Biochemist: The target is a KTSC domain-containing protein from Burkholderiaceae: MQRYDDPDENSTVIGYEIFQEAIRVYFRDGSAYLYNYFTPRPEKVERLKLLAVAGDGLHTYIAQAVRHRYAMKIR

The starting nanobody, numbered sequentially along its chain, is: QVQLQESGGGLVQAGGSLRLSCAASGTITSNNIMGWYRQAPGKQREWVAGILPSGATAYADFVKGRFTISRDNAKNTVFLQMNSLKPEDTAVYYCNRKDLYSASPTGPWGKGTQVTVSS

Co-folded model of the target and the binder:
């Protein structure tokens, strides 16, 4: 798990793992979700990767543009 | 290891344009994300734009369509086209390379290039 470092204190994201066609995101409440090219689609997955690595706005993008469109809930 | 060198900064009037370049001394691999960051005096370094090996791009909200990141893999170079510049864009601009799949710390920072936008 790579640590998500965002100065926004309201961020619920704590970590992530990047795969070729997916990203897994870990949340403060202990939940984790997989986002892949089937759900929510390649464009959104690539944006998630960029924001995760940048440490900027990942929580907001999930909440606004991805919402609950994950491929799998890991926990 | 890859060393990065930023160039293209300078003094420009508000509304003007600059094109920043980031030259890599080694091969930028297919696993590397490239990004631009900036740091104004007394502020924390903040992300500006990023580009994946796939060519996908993203920008910080304050960019509002004014900047465009691009890369030329043949030249191992990443660019930031900056249009409609504002005084609040004044900062030292840095490029950075990160490995997409590594849990390792961020890759090496460049020395930066100063951008100054006068009102």
């Amino acid at each position: 798990m790579q640590r998500y470092d965002d100065p926004d204190e309201n961020s619920t994201v704590i970590g992530y793992e990047i795969f070729q066609e997916a990203i897994r995101v870990y949340f403060r409440d202990g939940s984790a979700y997989l986002y892949n090219y089937f759900t929510p689609r390649p464009e959104k997955v690539e944006r998630l990767k960029l924001l995760a690595v940048a440490g900027d706005g990942l929580h907001t993008y999930i909440a606004q543009a991805v919402r609950h469109r994950y491929a799998m809930k890991i926990r | 290891q890859v060393q990065l060198q930023e160039s293209g900064g300078g003094l420009v009037q508000a509304g003007g344009s600059l094109r920043l370049s980031c030259a890599a001394s080694g091969t930028i691999t297919s696993n590397n994300i490239m990004g631009w960051y900036r740091q104004a005096p007394g502020k924390q370094r903040e992300w500006v734009a990023g580009i994946l090996p796939s060519g996908a791009t993203a920008y910080a909200d304050f960019v509002k369509g004014r900047f465009t990141i691009s890369r030329d893999n043949a030249k191992n170079t990443v660019f930031l086209q900056m249009n409609s510049l504002k005084p609040e864009d004044t900062a030292v601009y840095y490029c950075n390379r990160k490995d997409l799949y590594s849990a390792s710390p961020t890759g090496p920072w460049g020395k930066g290039t100063q951008v100054t936008v006068s009102s």

Structural biologist: Nothing here is measured in a lab; every structure and effect is a computed prediction.

Biochemist: The first variant is A56G/T57V, in CDR2. Both original residues graze target Leu50, and Ala56 also brushes Glu46. Is it predicted to strengthen or weaken binding?

Structural biologist: To weaken it, with no reliable pose. Glycine may loosen the loop and valine removes a hydroxyl, but their effects can't be separated.

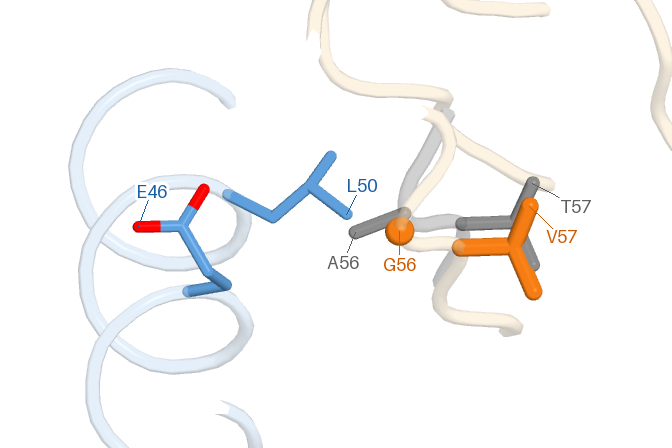
A56G/T57V near target Glu46 and Leu50, with old side chains gray, new ones orange and target residues blue. The close-ups each come from a single predicted structure, whose polar contacts are dashed; the text follows the consensus of the predictions, so the two can differ.

Biochemist: In CDR3, Lys98 rests on target Val53 and hydrogen-bonds to its backbone, while Ser102's backbone bonds to Gln2. Does K98I/S102L lose affinity?

Structural biologist: Yes, predicted affinity falls, and the pose becomes uncertain. Isoleucine cannot make lysine's side-chain hydrogen bond, though Leu102 could also be responsible.

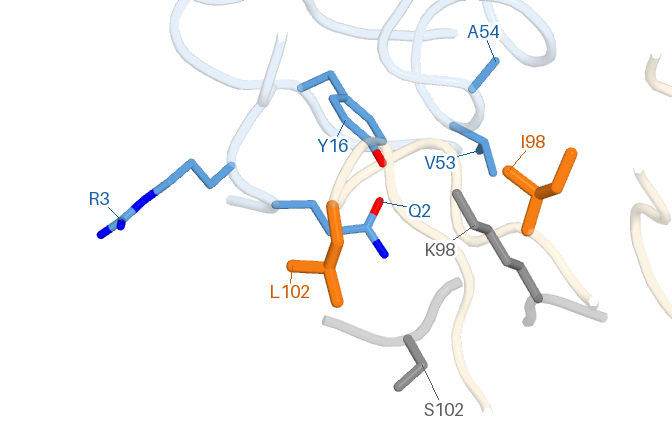
K98I/S102L overlaid on the earlier pose, near target Gln2 and Val53.

Biochemist: Ser54 in CDR2 hydrogen-bonds to target Glu46. How does S54R alter the interaction?

Structural biologist: The modelled interaction is diminished, with no dependable pose. Arginine could pair with glutamate in principle, but may be too long for this spot.

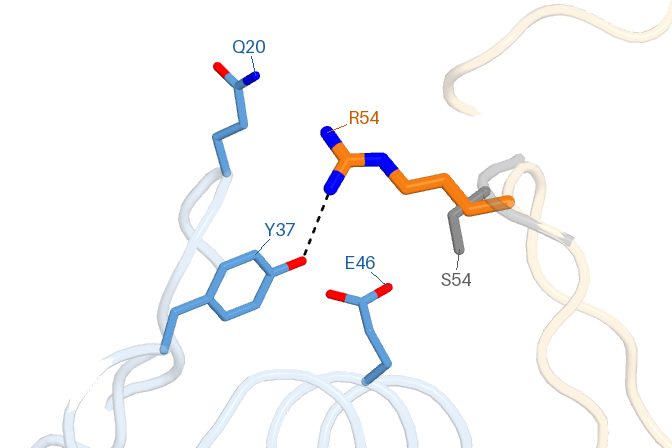
S54R with target Gln20, Tyr37 and Glu46.

Biochemist: Should I prioritize L52K/A56M/A58D? In CDR2, Leu52 lies against target Glu46 and Leu50, Ala56 grazes both, and Ala58 touches Leu50.

Structural biologist: No, predicted binding falls sharply, and no convincing pose emerges. Two new charges around the hydrophobic Leu50 are a plausible cause.

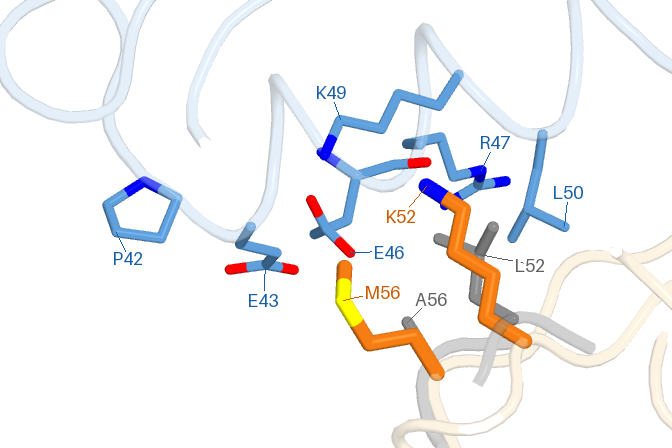
L52K and A56M overlaid on the earlier pose, near target Glu46 and Leu50.

Biochemist: L52A/S54N/S102T changes the binder's contacts with target Leu50, Glu46 and Gln2. Does it become less sticky?

Structural biologist: Yes, far less in the prediction, and its placement is unresolved. Shrinking Leu52 probably uncovers Leu50, although the other replacements may contribute.

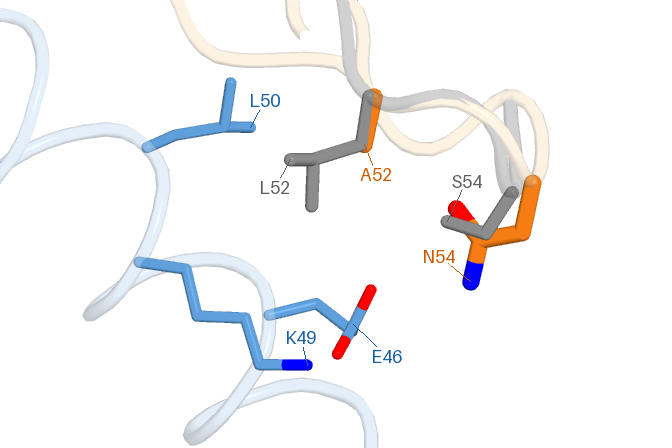
L52A and S54N overlaid on the earlier pose, near target Glu46, Lys49 and Leu50.

Biochemist: The binder's Gly50, in CDR2, only just reaches target Leu50. Is G50R expected to strengthen or weaken binding?

Structural biologist: It's expected to weaken it greatly, leaving no credible pose. There is probably no room for a long, charged side chain against the target's helix.

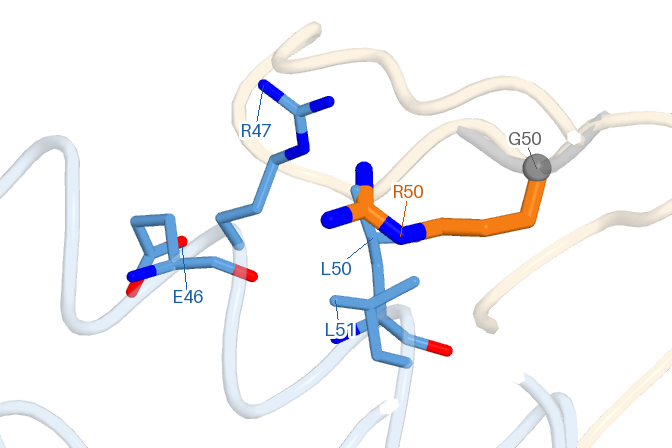
G50R overlaid on the earlier pose, near target Arg47, Leu50 and Leu51.

Biochemist: A58L/K98L replaces the alanine on target Leu50 and the lysine on Val53. Is affinity lost?

Structural biologist: Yes, the predicted loss is large, with no settled pose. Leucine may crowd position 58 or fail to stand in for lysine at 98.

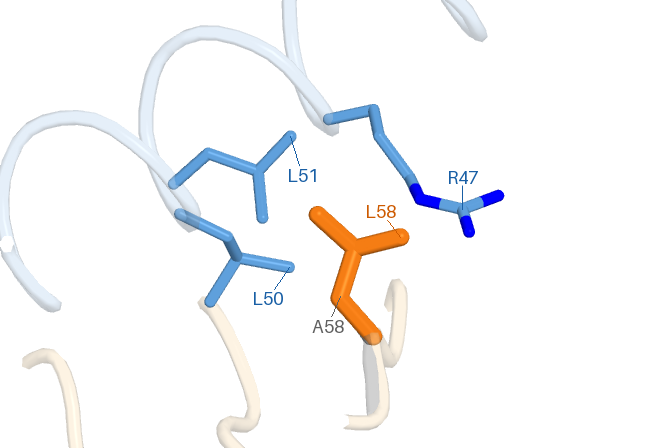
A58L overlaid on the earlier pose, near target Arg47, Leu50 and Leu51.

Biochemist: Pro53 in CDR2 has no consistent target contact. What does P53L do to the interaction?

Structural biologist: The predicted interaction is enhanced, making this the current lead. Leu53 has no consistent contact either, but Ala56 now packs against target Glu46, Ala58 reaches Leu51, and Thr57's backbone hydrogen-bonds to Arg47. Removing proline's constraint may let the loop settle onto the helix.

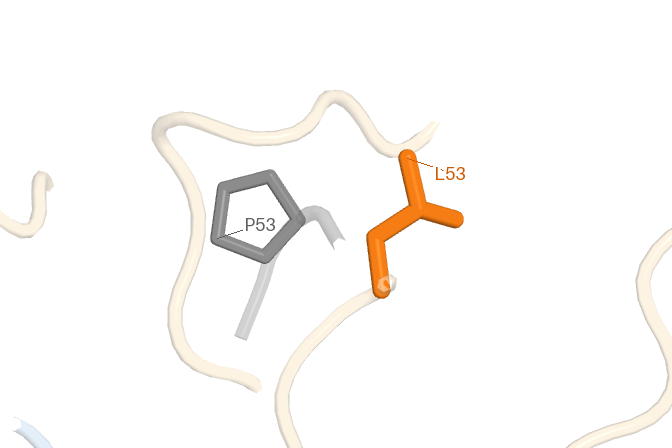
P53L, with no target residue close enough to draw.

Biochemist: Is T57Y worth prioritizing, given Thr57's backbone bond to target Arg47?

Structural biologist: Not particularly; predicted binding is about the same, so Thr57 stays. Tyrosine keeps the bond, presumably because it needs only the backbone. Framework Trp47 gains contact with target Leu50 as Ala58 loses it.

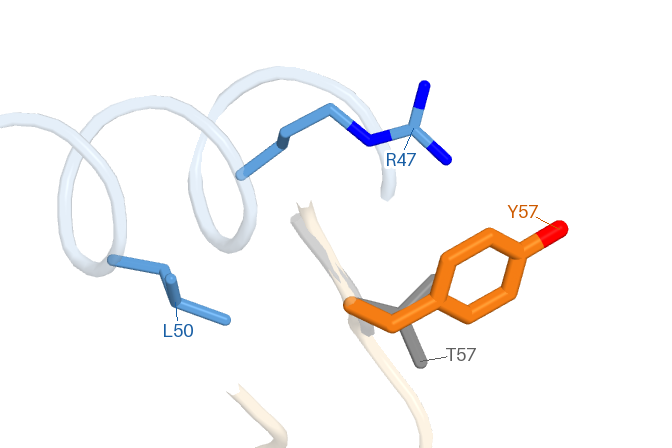
T57Y with target Arg47 and Leu50.

Biochemist: Tyr101 in CDR3 lies on target Ile18 and Phe19, with a backbone bond to Gln2. Does Y101F make the binder less sticky?

Structural biologist: Yes, it's predicted to be less sticky. Phenylalanine keeps both packing partners but loses the Gln2 bond. That bond doesn't use tyrosine's hydroxyl, so the effect may be indirect.

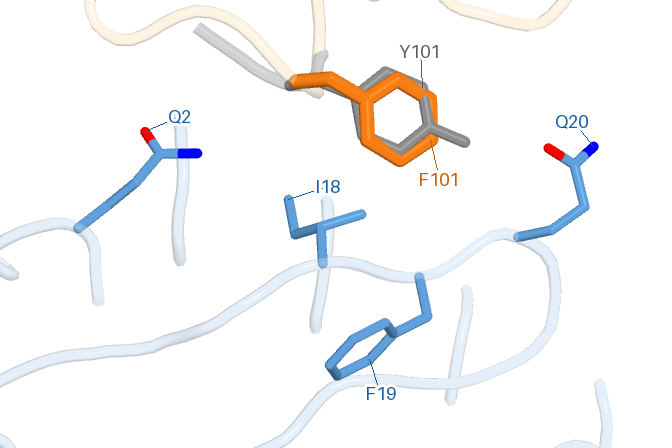
Y101F with target Gln2, Ile18 and Phe19.

Biochemist: Ala56 now sits against target Glu46. Is A56I predicted to strengthen or weaken binding?

Structural biologist: To strengthen it, and it joins the current lead. Isoleucine spans target Glu43, Glu46 and Arg47, probably packing on the carbon stretches of their charged side chains. The binder's Trp47 gains Leu50, while Ser54's bond to Glu46 disappears and so seems dispensable.

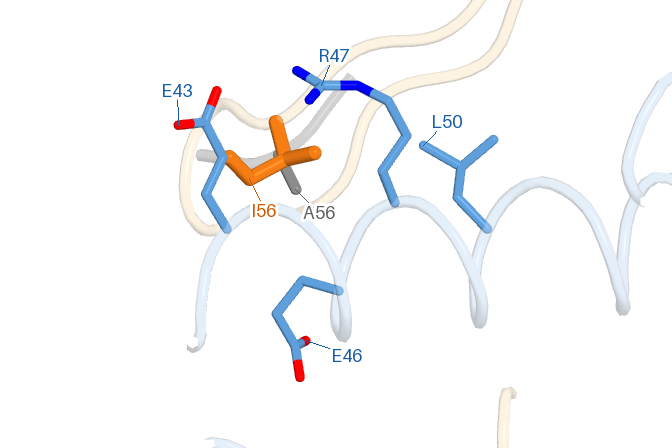
A56I with target Glu43, Glu46, Arg47 and Leu50.

Biochemist: Gly50 still grazes target Leu50, and Lys98 now simply packs against Val53. Does G50S/K98R lose affinity?

Structural biologist: No, predicted affinity is roughly preserved, and the lead is unchanged. Both positions keep their contacts, likely because serine is small and arginine resembles lysine. Trp47 does lose target Leu50, and Ser102 its bond to Gln2.

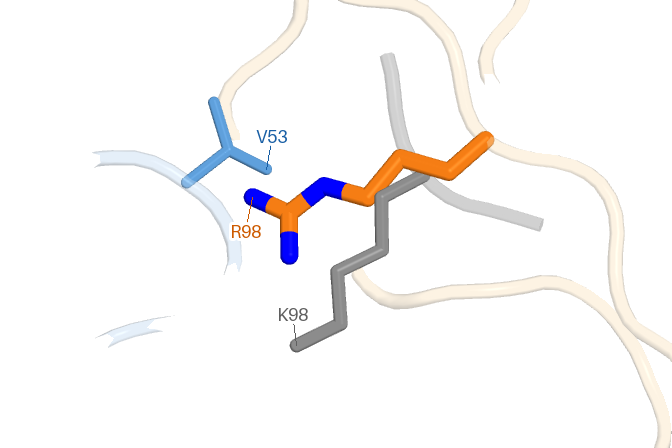
K98R beside target Val53.

Biochemist: How does L52F/I56V alter the interaction? Leu52 covers target Glu46 and Leu50, and Ile56 covers Glu43, Glu46 and Arg47.

Structural biologist: It's diminished in the prediction. Phe52 keeps its partners, but the shorter Val56 misses Glu43. Lys98 regains its bond to target Val53, while Tyr101 loses Phe19 and Ser102 loses Gln2. Either replacement might shift the fit.

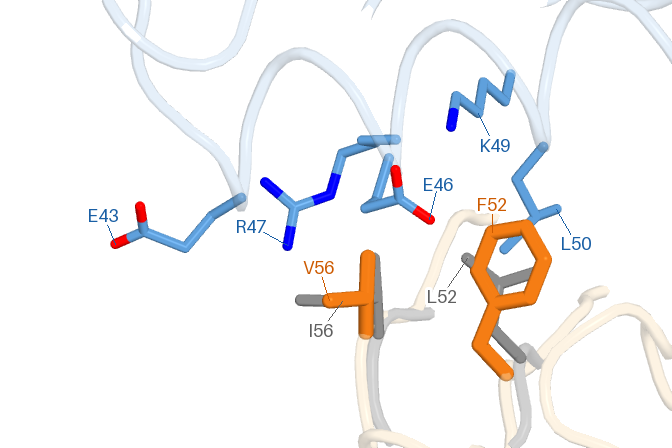
L52F/I56V with target Glu43, Glu46, Arg47 and Leu50.

Biochemist: In CDR3, Leu100 now touches target Lys49, and Tyr101 touches Ile18 and Phe19. Should I prioritize L100M/Y101F?

Structural biologist: Yes, predicted binding rises, and both enter the current lead. Met100 bridges Lys49 on the helix and Ile18 on the strand, while Phe101 keeps tyrosine's packing. Y101F alone hurt an earlier lead, which points toward the flexible methionine, but M100 is never examined alone.

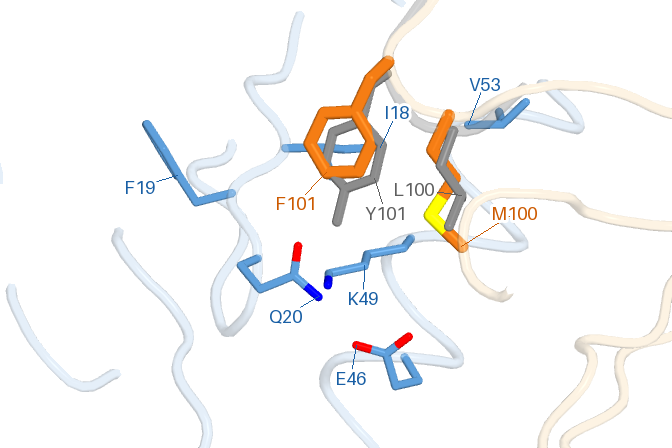
L100M/Y101F with target Ile18, Phe19 and Lys49.

Biochemist: Ile33 in CDR1 rests on target Leu50 and Val53, while Gly50 grazes Leu50 and Ser102 brushes Gln2. Is I33L/G50D/S102Y less sticky?

Structural biologist: Yes, much less by prediction, with no trustworthy pose. A charge beside Leu50 is a likely culprit, recalling G50R, though it isn't isolated here.

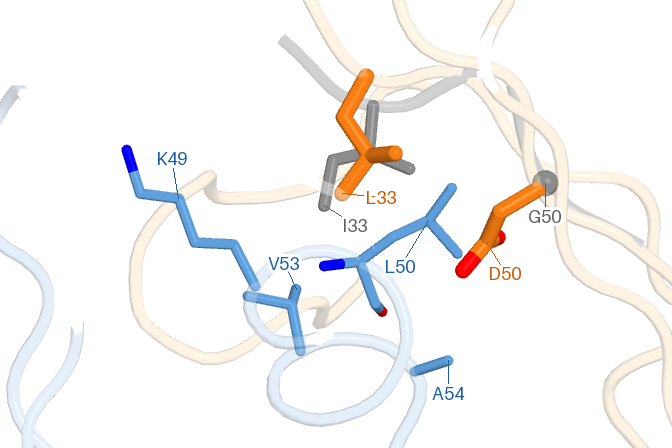
I33L and G50D overlaid on the earlier pose, near target Leu50 and Val53.

Biochemist: Is L52F alone, at the contact with target Glu46 and Leu50, expected to strengthen or weaken binding?

Structural biologist: A large weakening is expected, and the pose becomes unreliable. The rigid ring probably fits less well than leucine. It kept its contacts alongside Val56, so its surroundings may matter.

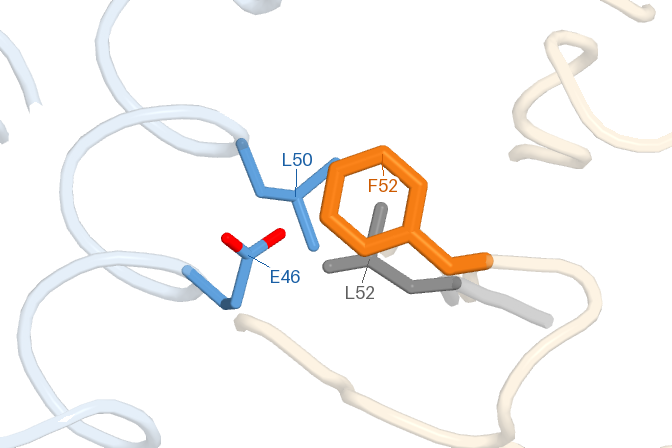
L52F with target Glu46 and Leu50.

Biochemist: Asn31 in CDR1 skims target Gln20, Ile33 rests on Leu50 and Val53, and Thr57 bonds to Arg47. Does N31T/I33V/T57Y lose affinity?

Structural biologist: No, it gains predicted affinity and becomes the current lead. Thr31 has no lasting contact, Val33 and Tyr57 keep their predecessors' partners, and Met100 adds target Val53. The smaller valine may make room for methionine, but no single replacement can be credited.

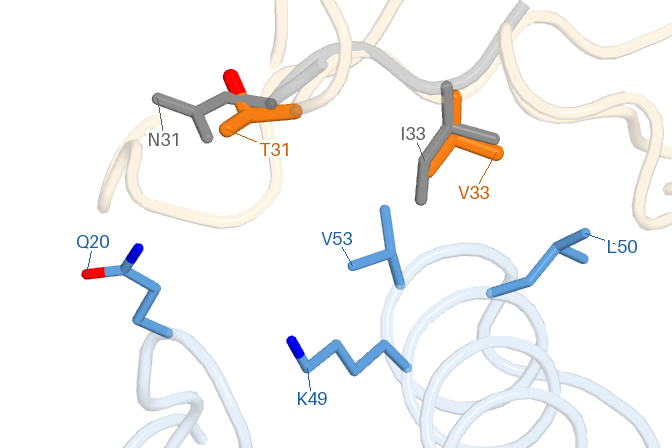
N31T and I33V with target Gln20, Leu50 and Val53.

Biochemist: Phe101 lies on target Ile18 and Phe19. How does F101L change the interaction?

Structural biologist: The computed interaction is diminished. Leucine touches both residues, and Ala103 gains a backbone bond to target Gln2, but Val33 loses Val53. An aromatic ring probably covers this strand better.

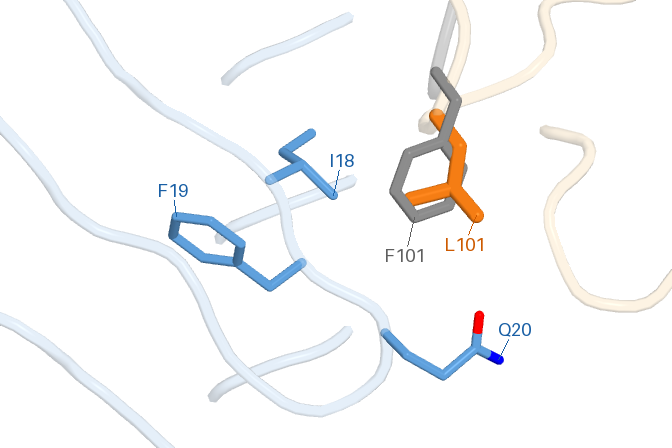
F101L with target Ile18, Phe19 and Gln20.

Biochemist: Should I prioritize G50K/A58M/S102N? Gly50 grazes target Leu50, Ala58 sits on Leu50 and Leu51, and Ser102 brushes Gln2.

Structural biologist: No, predicted binding drops steeply, with no clear pose. Long side chains at 50 and 58 plausibly crowd the helix, though Asn102's share is unknown.

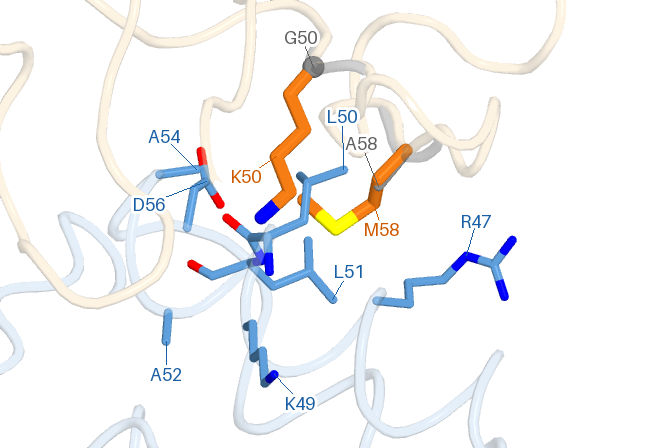
G50K and A58M overlaid on the earlier pose, near target Leu50 and Leu51.

Biochemist: Which design comes out best overall?

Structural biologist: The one carrying N31T/I33V/P53L/A56I/T57Y/L100M/Y101F, which has a confident modelled interface and is predicted to bind far better than the start: QVQLQESGGGLVQAGGSLRLSCAASGTITSTNVMGWYRQAPGKQREWVAGILLSGIYAYADFVKGRFTISRDNAKNTVFLQMNSLKPEDTAVYYCNRKDMFSASPTGPWGKGTQVTVSS

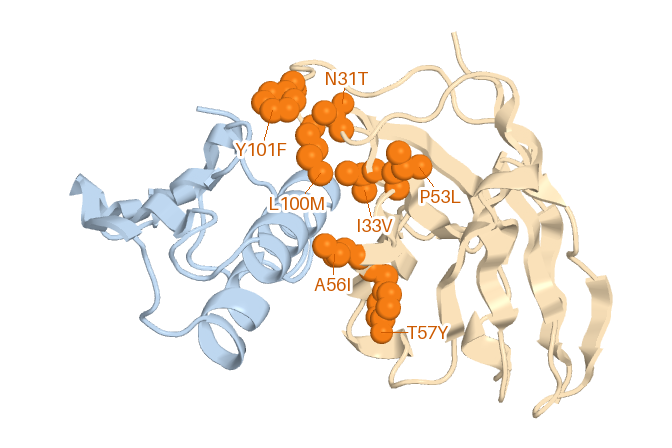
The final complex, with the target pale blue, the binder pale orange and changed side chains as orange spheres.

Biochemist: So what does this target want from a binder?

Structural biologist: The predictions favor close, mostly hydrophobic packing on its helix around Leu50, Leu51 and Val53. The binder supplies this through Val33, Trp47, Leu52 and a small Ala58, with Lys98, or possibly arginine, against Val53. They favor leucine over proline at 53, isoleucine at 56 across target Glu43, Glu46 and Arg47, and a backbone bond from 57, as threonine or tyrosine, to Arg47. In CDR3, they favor Met100 linking target Ile18, Lys49 and Val53, and an aromatic at 101 on Ile18 and Phe19.

They argue for keeping binder position 50 tiny and uncharged, and against phenylalanine at 52 or arginine at 54. Larger or charged residues at 58, and aliphatic ones at 98, also look unfavorable, though that evidence comes only from combined replacements.